# Nanobody edits against a Desulfocapsaceae acetyltransferase

The target was an acetyltransferase (GNAT) domain-containing protein from Desulfocapsaceae.

Target sequence: MESSVVIRRANPAEHELLTIISFRSKSYWSYPDNYFQVWQKELTITADYIEQNEVFVCEMKQTAIAYYSLVQLAQDLLYSGARLEAGLWLDHMFVLPEFIGQGVGRLLFRHCKNRLSERGVISLNILADPNALGFYQKMGCEKHGLFPSSIPGRTTPRLTYRPSCDSHY

Starting nanobody, numbered sequentially along the chain: QVQLAESGGGLVQPGGSLRLSCSASGGSSIFEVLGWYRQAPGKQRELVASILTHLGGLTNYADSVKGRFTISRDNVEKRVYLEMNNLKPEDTAVYYCNARSGSTHYWGQGTQVTVSS

All structures, and all judgments of whether binding rose, fell or held, were computed rather than measured.

## Leu52 to Met, Arg100 to Asn

Leu52 to Met with Arg100 to Asn lowered predicted binding relative to the starting nanobody, which remained the working design. In the binder, Leu52 of CDR2 had packed against target Tyr79 and Leu84, and Arg100 of CDR3 against target Gln75. The variant could not be placed reliably, leaving the cause unresolved.

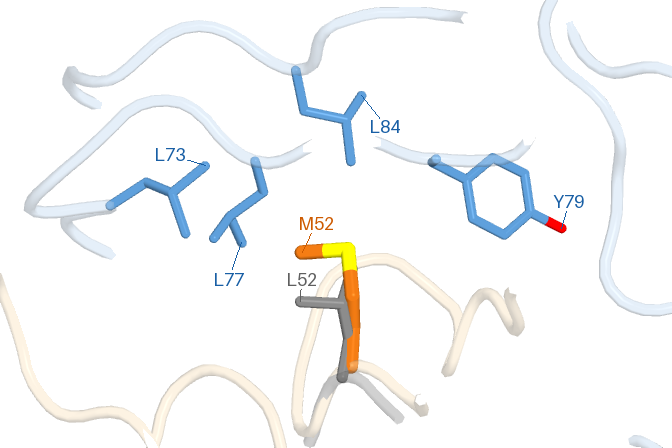
Leu52 to Met near target Leu77, Tyr79 and Leu84, with the old side chain gray, the new one orange and target residues blue. Dashes in these pictures mark polar contacts in a single prediction; the text counts only contacts that most of the models share.

## Ile30 to Phe, His54 to Phe, Gly57 to Ser

Ile30 to Phe, His54 to Phe and Gly57 to Ser yielded a binder predicted to grip more firmly, and it became the working design. In CDR1, Ile30 had packed on target Gln52, whereas Phe30 also reached Tyr49, Asn53 and Val71. In CDR2, Phe54 kept target Val71 and exchanged Tyr49 for Leu73, Trp89 and Asp91. Position 57 had no steady contact either way. Broader nonpolar packing probably outweighed a lost hydrogen bond from binder Glu32 to the target Ala74 backbone.

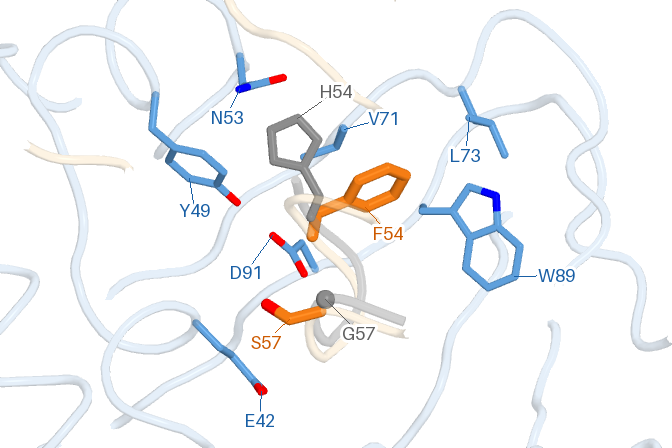
His54 to Phe and Gly57 to Ser, with target Glu42, Tyr49, Val71, Leu73, Trp89 and Asp91.

## Val33 to Thr

Val33 to Thr appeared neutral in the predictions and was not retained. Val33, in CDR1, had packed against target Leu77, while the similarly shaped but polar threonine only grazed Leu77 and Tyr79. That packing seemed to contribute little.

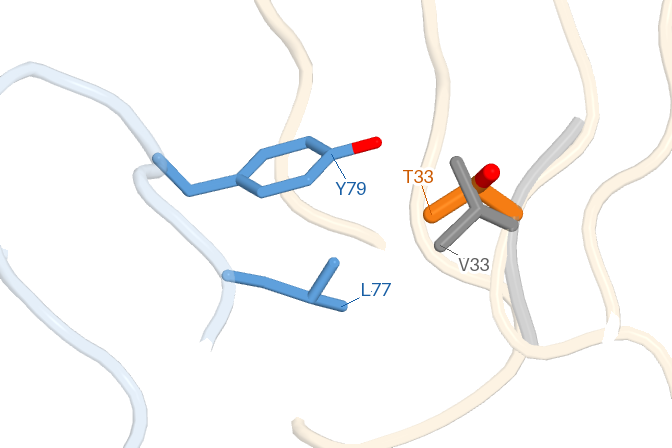
Val33 to Thr beside target Leu77 and Tyr79.

## Phe30 to Met

Versus the working design, the Phe30 to Met variant was predicted to be the weaker binder. Methionine kept target Tyr49 and Gln52 but lost Asn53 and Val71, and binder Phe54 left target Trp89. New backbone hydrogen bonds to target Tyr79 did not compensate. A broad ring probably covered this helix-and-strand surface better than a flexible chain.

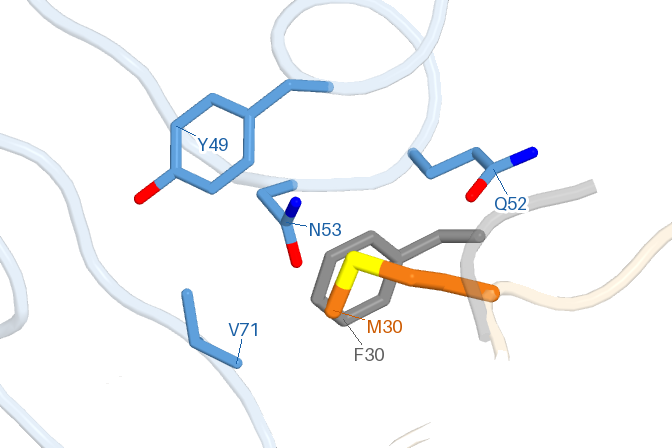
Phe30 to Met with target Tyr49, Gln52, Asn53 and Val71.

## Leu52 to Tyr

Leu52 to Tyr sent predicted binding sharply down from the working design. Leucine had rested against target Leu77 and Tyr79, and no dependable binding arrangement emerged with tyrosine. Its rigid ring may have fitted poorly against this strand.

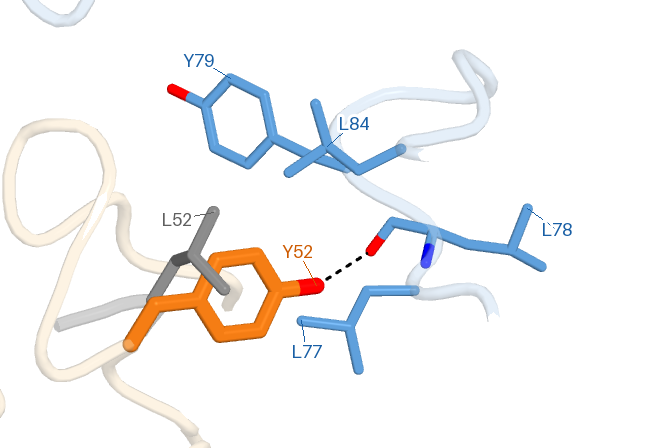
Leu52 to Tyr with target Leu77, Leu78, Tyr79 and Leu84.

## Ile51 to Tyr, Phe54 to His, Ser103 to His

Ile51 to Tyr, Phe54 to His and Ser103 to His yielded a binder modelled to grip far less firmly. Ile51 in CDR2 and Ser103 in CDR3 had only brushed the target, whereas Phe54 had packed against its Val71, Leu73, Trp89 and Asp91. Restoring polar histidine there may have contributed, but the variant's position was too uncertain to tell.

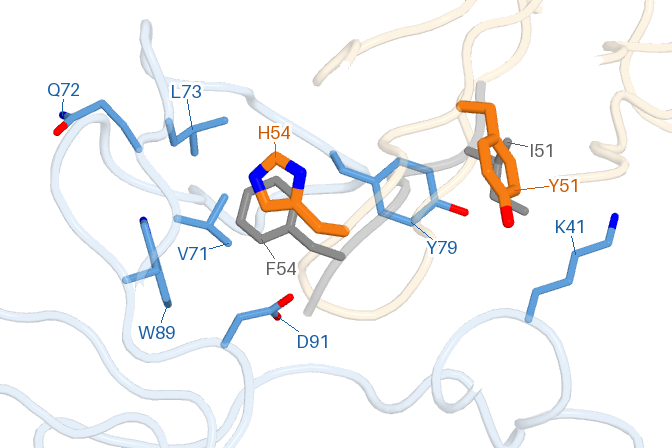
Phe54 to His and Ile51 to Tyr, with target Val71, Leu73, Tyr79, Trp89 and Asp91.

## Phe30 to Tyr, Leu55 to Phe, Leu58 to Tyr

In the calculations, Phe30 to Tyr, Leu55 to Phe and Leu58 to Tyr appeared to compromise binding severely. In CDR2, Leu55 had packed on target Leu84, Trp89 and Leu127, with a backbone hydrogen bond to Asp91, and Leu58 on target Tyr79 and Phe147. No reliable complex emerged. Enlarging both leucines and Phe30 may have crowded the interface.

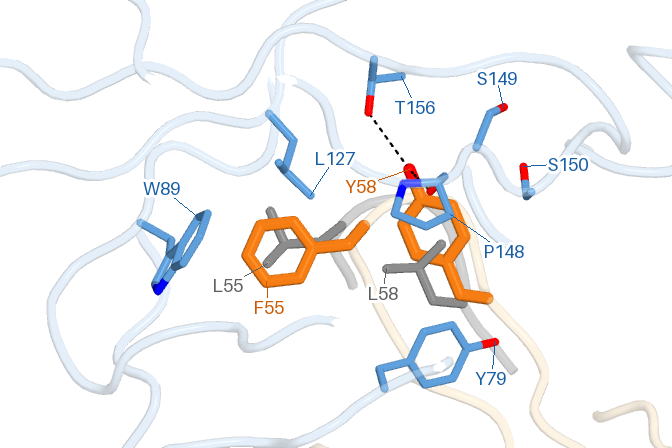
Leu58 to Tyr and Leu55 to Phe, with target Tyr79, Trp89, Leu127 and Ser149.

## Leu52 to Phe

Against the working design, the Leu52 to Phe variant was expected to be a much weaker binder. Phenylalanine kept target Leu77 and reached Leu84 but lost Tyr79, while binder Phe54 shifted off target Trp89. Together with the tyrosine result, this suggested that ring bulk, rather than a hydroxyl, was the difficulty at position 52.

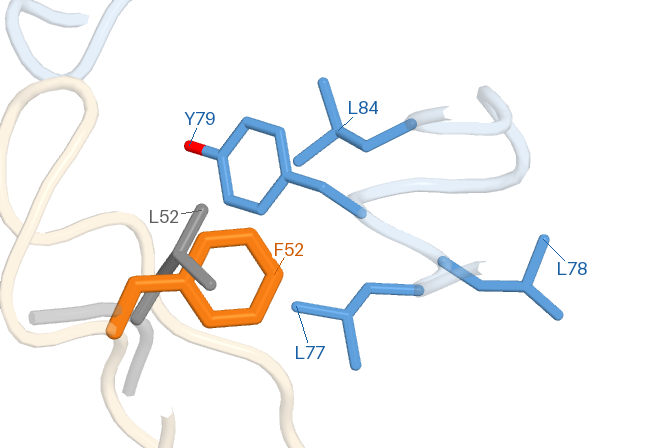
Leu52 to Phe with target Leu77, Leu78, Tyr79 and Leu84.

## Ile51 to Phe, Gly56 to Asn, Leu58 to Asp

Ile51 to Phe, Gly56 to Asn and Leu58 to Asp, all in CDR2, brought predicted binding far below the working design. Phe51 and Asn56 gained packing on target Lys41 and Glu42, respectively. Asp58 made a backbone hydrogen bond to target Tyr79 but lost leucine's packing on Tyr79 and Phe147. Placing a charge beside these rings was a plausible, though not isolated, cause.

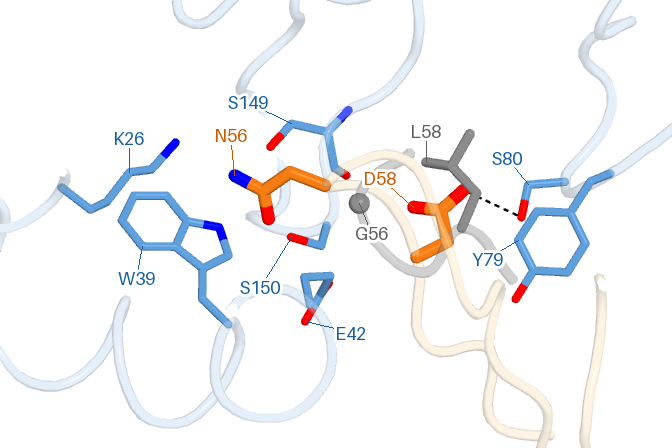
Leu58 to Asp and Gly56 to Asn, with target Glu42, Tyr79, Ser149 and Ser150.

## Ile51 to Thr

Ile51 to Thr yielded a binder predicted to grip about as firmly as the working design, and it was set aside. Both side chains only skimmed target Tyr79, so there was probably little interaction to lose.

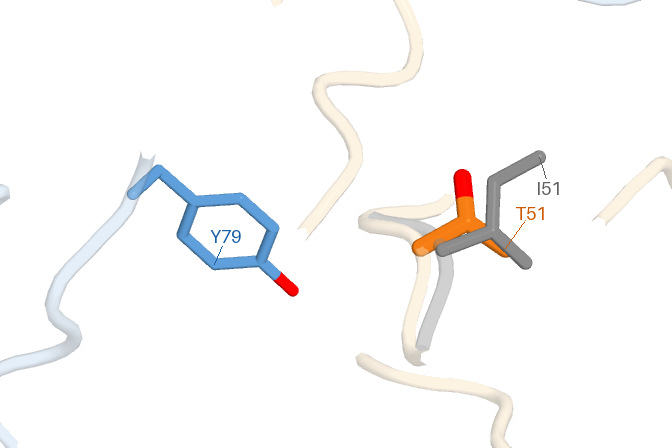
Ile51 to Thr near target Tyr79.

## Arg100 to Leu

Arg100 to Leu appeared to boost computed binding and entered the working design. Arginine had made only glancing contact with target Gln75 and Leu77 in that background, whereas leucine packed against Gln75. A compact, uncharged side chain may have settled more readily against this target loop.

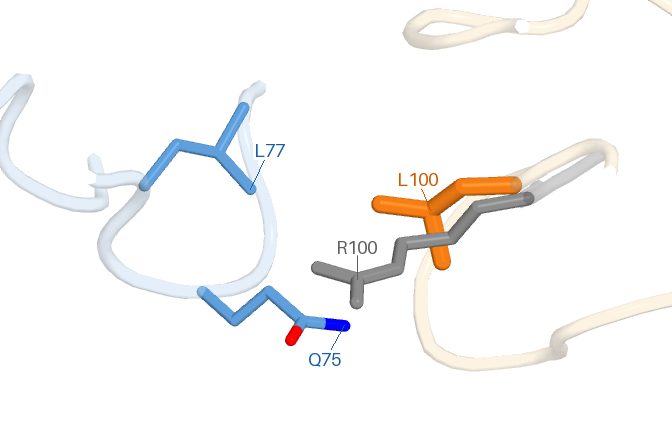
Arg100 to Leu with target Gln75 and Leu77.

## Ser29 to Leu, Phe54 to Tyr

Versus the working design, the variant with Ser29 to Leu and Phe54 to Tyr was predicted to bind far more weakly. Position 29 in CDR1 remained peripheral. Tyr54 packed on target Val71 and Leu73 but left Trp89 and Asp91, and binder Ser28 lost its hydrogen bond to target Asp48. The added hydroxyl may have suited this largely nonpolar patch poorly, although Leu29 could also have contributed.

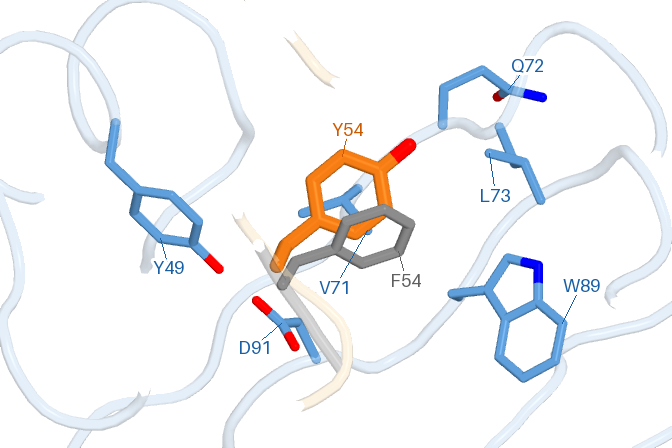
Phe54 to Tyr with target Val71, Leu73, Trp89 and Asp91.

## Phe30 to Val, Ser50 to Glu

Phe30 to Val with Ser50 to Glu drove predicted binding steeply down. Valine retained only target Gln52 from the ring's contacts. In CDR2, Ser50 had hydrogen-bonded to target Tyr79, whereas the longer, charged glutamate merely grazed Leu78. Binder Leu52 also lost target Tyr79. Either edit could have accounted for the decline.

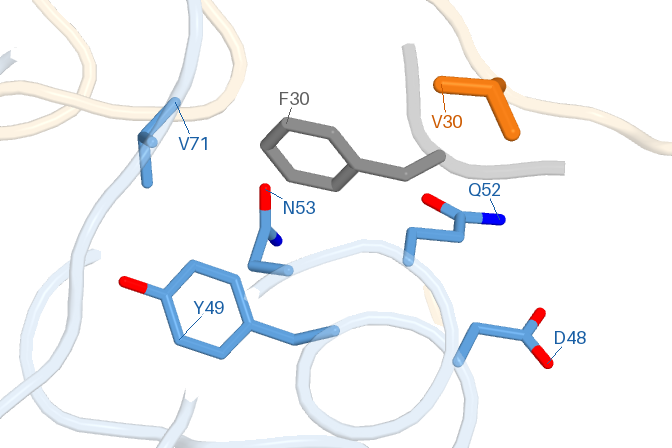
Phe30 to Val with target Tyr49, Gln52, Asn53 and Val71.

## Leu55 to Asn, Ser57 to Pro, Ser103 to Phe

Leu55 to Asn, Ser57 to Pro and Ser103 to Phe yielded a binder expected to hold much less firmly than the working design. Both serines had been marginal contacts, and the variant could not be positioned with confidence. Asparagine may have been a poor substitute for leucine against target Leu84, Trp89 and Leu127, or proline may have distorted CDR2.

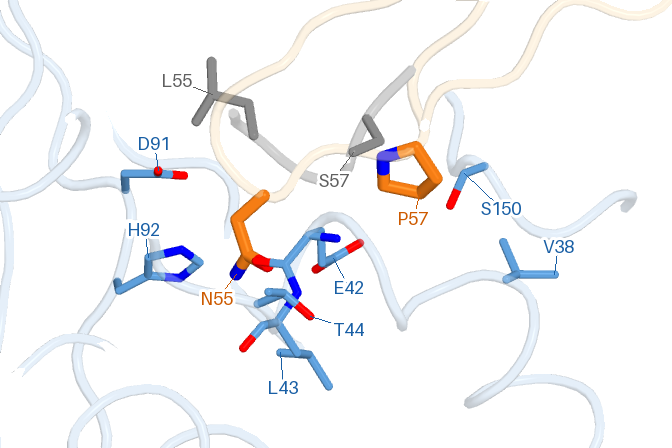
Leu55 to Asn and Ser57 to Pro, laid onto the earlier design's pose, with target Glu42, Asp91, His92 and Ser150.

## Ser28 to Asn

By prediction, Ser28 to Asn appeared neutral, and serine was kept. This CDR1 residue exchanged a hydrogen bond to target Asp48 for faint contact with Glu51 and Gln52, suggesting that the bond was dispensable.

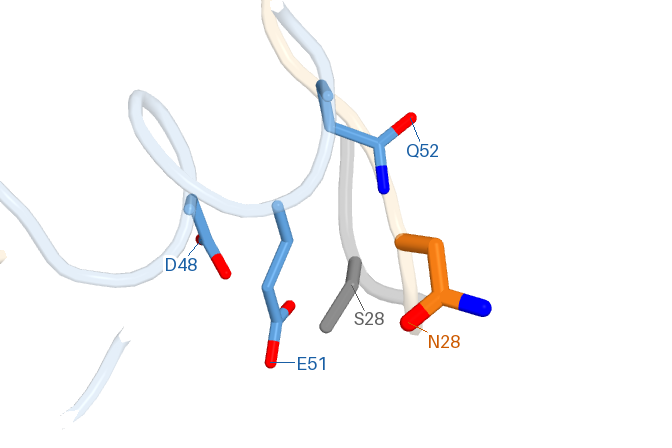
Ser28 to Asn with target Asp48, Glu51 and Gln52.

## Ser28 to Asn, Leu58 to Thr, Leu100 to Phe

Relative to the working design, Ser28 to Asn, Leu58 to Thr and Leu100 to Phe gave a much weaker predicted binder. Asn28 had been neutral alone, which pointed to the other edits. Thr58 kept target Tyr79 and Phe147 but lost Ser149 and Ser150, and binder Asn60 lost its hydrogen bond to the target Leu78 backbone. Yet Phe100 added packing on target Leu77, and new backbone bonds formed to Tyr79, so the contacts did not explain the size of the drop.

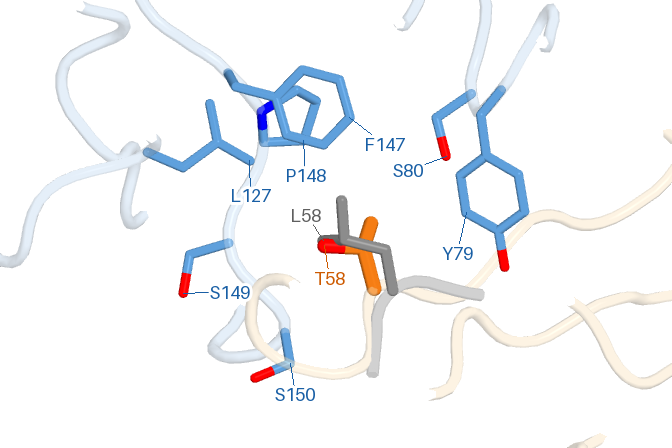
Leu58 to Thr with target Tyr79, Phe147, Ser149 and Ser150.

## Glu32 to Gln, Phe54 to Met

Glu32 to Gln with Phe54 to Met raised predicted binding, and both were carried forward. Glu32, in CDR1, had only brushed target Gln72, whereas glutamine, whose amide can donate a hydrogen bond, bonded to its backbone. Met54 packed on target Val71 and Leu73, leaving Trp89 and Asp91. Binder Leu55 gained packing on target Val71, Leu73 and Asp91 while releasing Leu84 and Leu127. Flexible methionine may have allowed this repacking, but neither edit was tested alone.

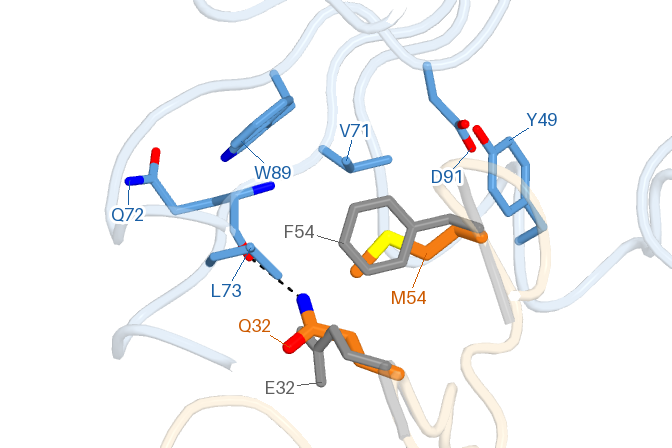
Phe54 to Met and Glu32 to Gln, with target Val71, Gln72, Leu73, Trp89 and Asp91.

## Ser29 to Gly, Leu100 to Gln, Ser103 to Asn

Ser29 to Gly, Leu100 to Gln and Ser103 to Asn yielded a binder modelled to grip less firmly than the working design. All three positions touched the target only lightly before and after, position 29 at Asp48 and the CDR3 pair around Gln75. Binder Leu52 lost target Leu84, but the contacts offered no clear explanation.

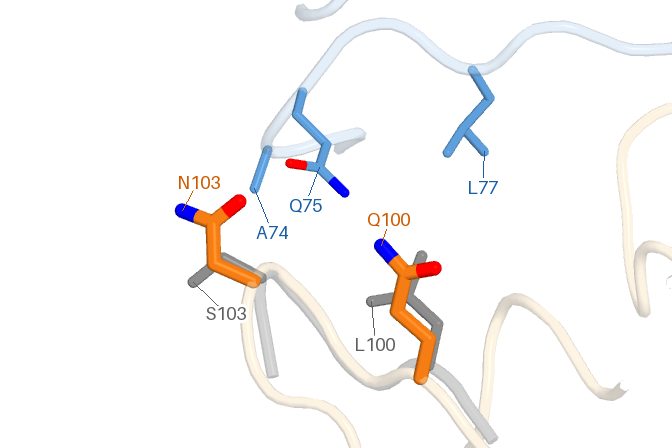
Leu100 to Gln and Ser103 to Asn, with target Ala74, Gln75 and Leu77.

## The resulting nanobody and the target's preferences

The best design carried Ile30 to Phe, Glu32 to Gln, His54 to Met, Gly57 to Ser and Arg100 to Leu. It was predicted to bind far better than the starting nanobody, with a confidently modelled interface.

Final sequence: QVQLAESGGGLVQPGGSLRLSCSASGGSSFFQVLGWYRQAPGKQRELVASILTMLGSLTNYADSVKGRFTISRDNVEKRVYLEMNNLKPEDTAVYYCNALSGSTHYWGQGTQVTVSS

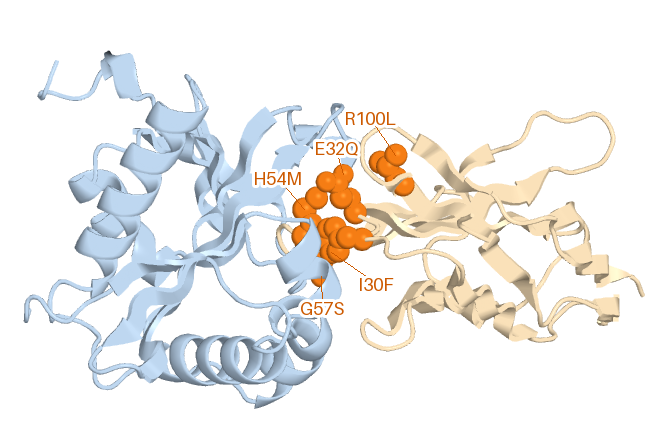
The final complex, with the target pale blue, the binder pale orange and side chains that differ from the start as orange spheres.

The predictions favored nonpolar CDR2 side chains against the target's strands. Leu52 met target Tyr79 and Leu84, Met54 and Leu55 shared target Val71 and Leu73, Leu55 also covered target Trp89, and Leu58 lay against target Tyr79 and Phe147. Elsewhere on the binder, phenylalanine was preferred at position 30, against target Tyr49 and Gln52, and leucine at position 100, although its contact was light.

Polar links completed the interface, with hydrogen bonds from binder Gln32 to the target Gln72 backbone, Ser50 to target Tyr79, and the Leu55 backbone to target Asp91. In the framework, Asn60 and Asn75 bonded to the backbones of target Leu78 and Lys41, and Lys78 formed a salt bridge with target Asp48. Binder positions 28, 33 and 51 tolerated small polar replacements without predicted gain.

The predictions argued most directly against aromatic rings at binder position 52 and methionine at position 30. Less certainly, because those edits came in groups, they also disfavored tyrosine or histidine at position 54 and polar or aromatic replacements for Leu55 and Leu58.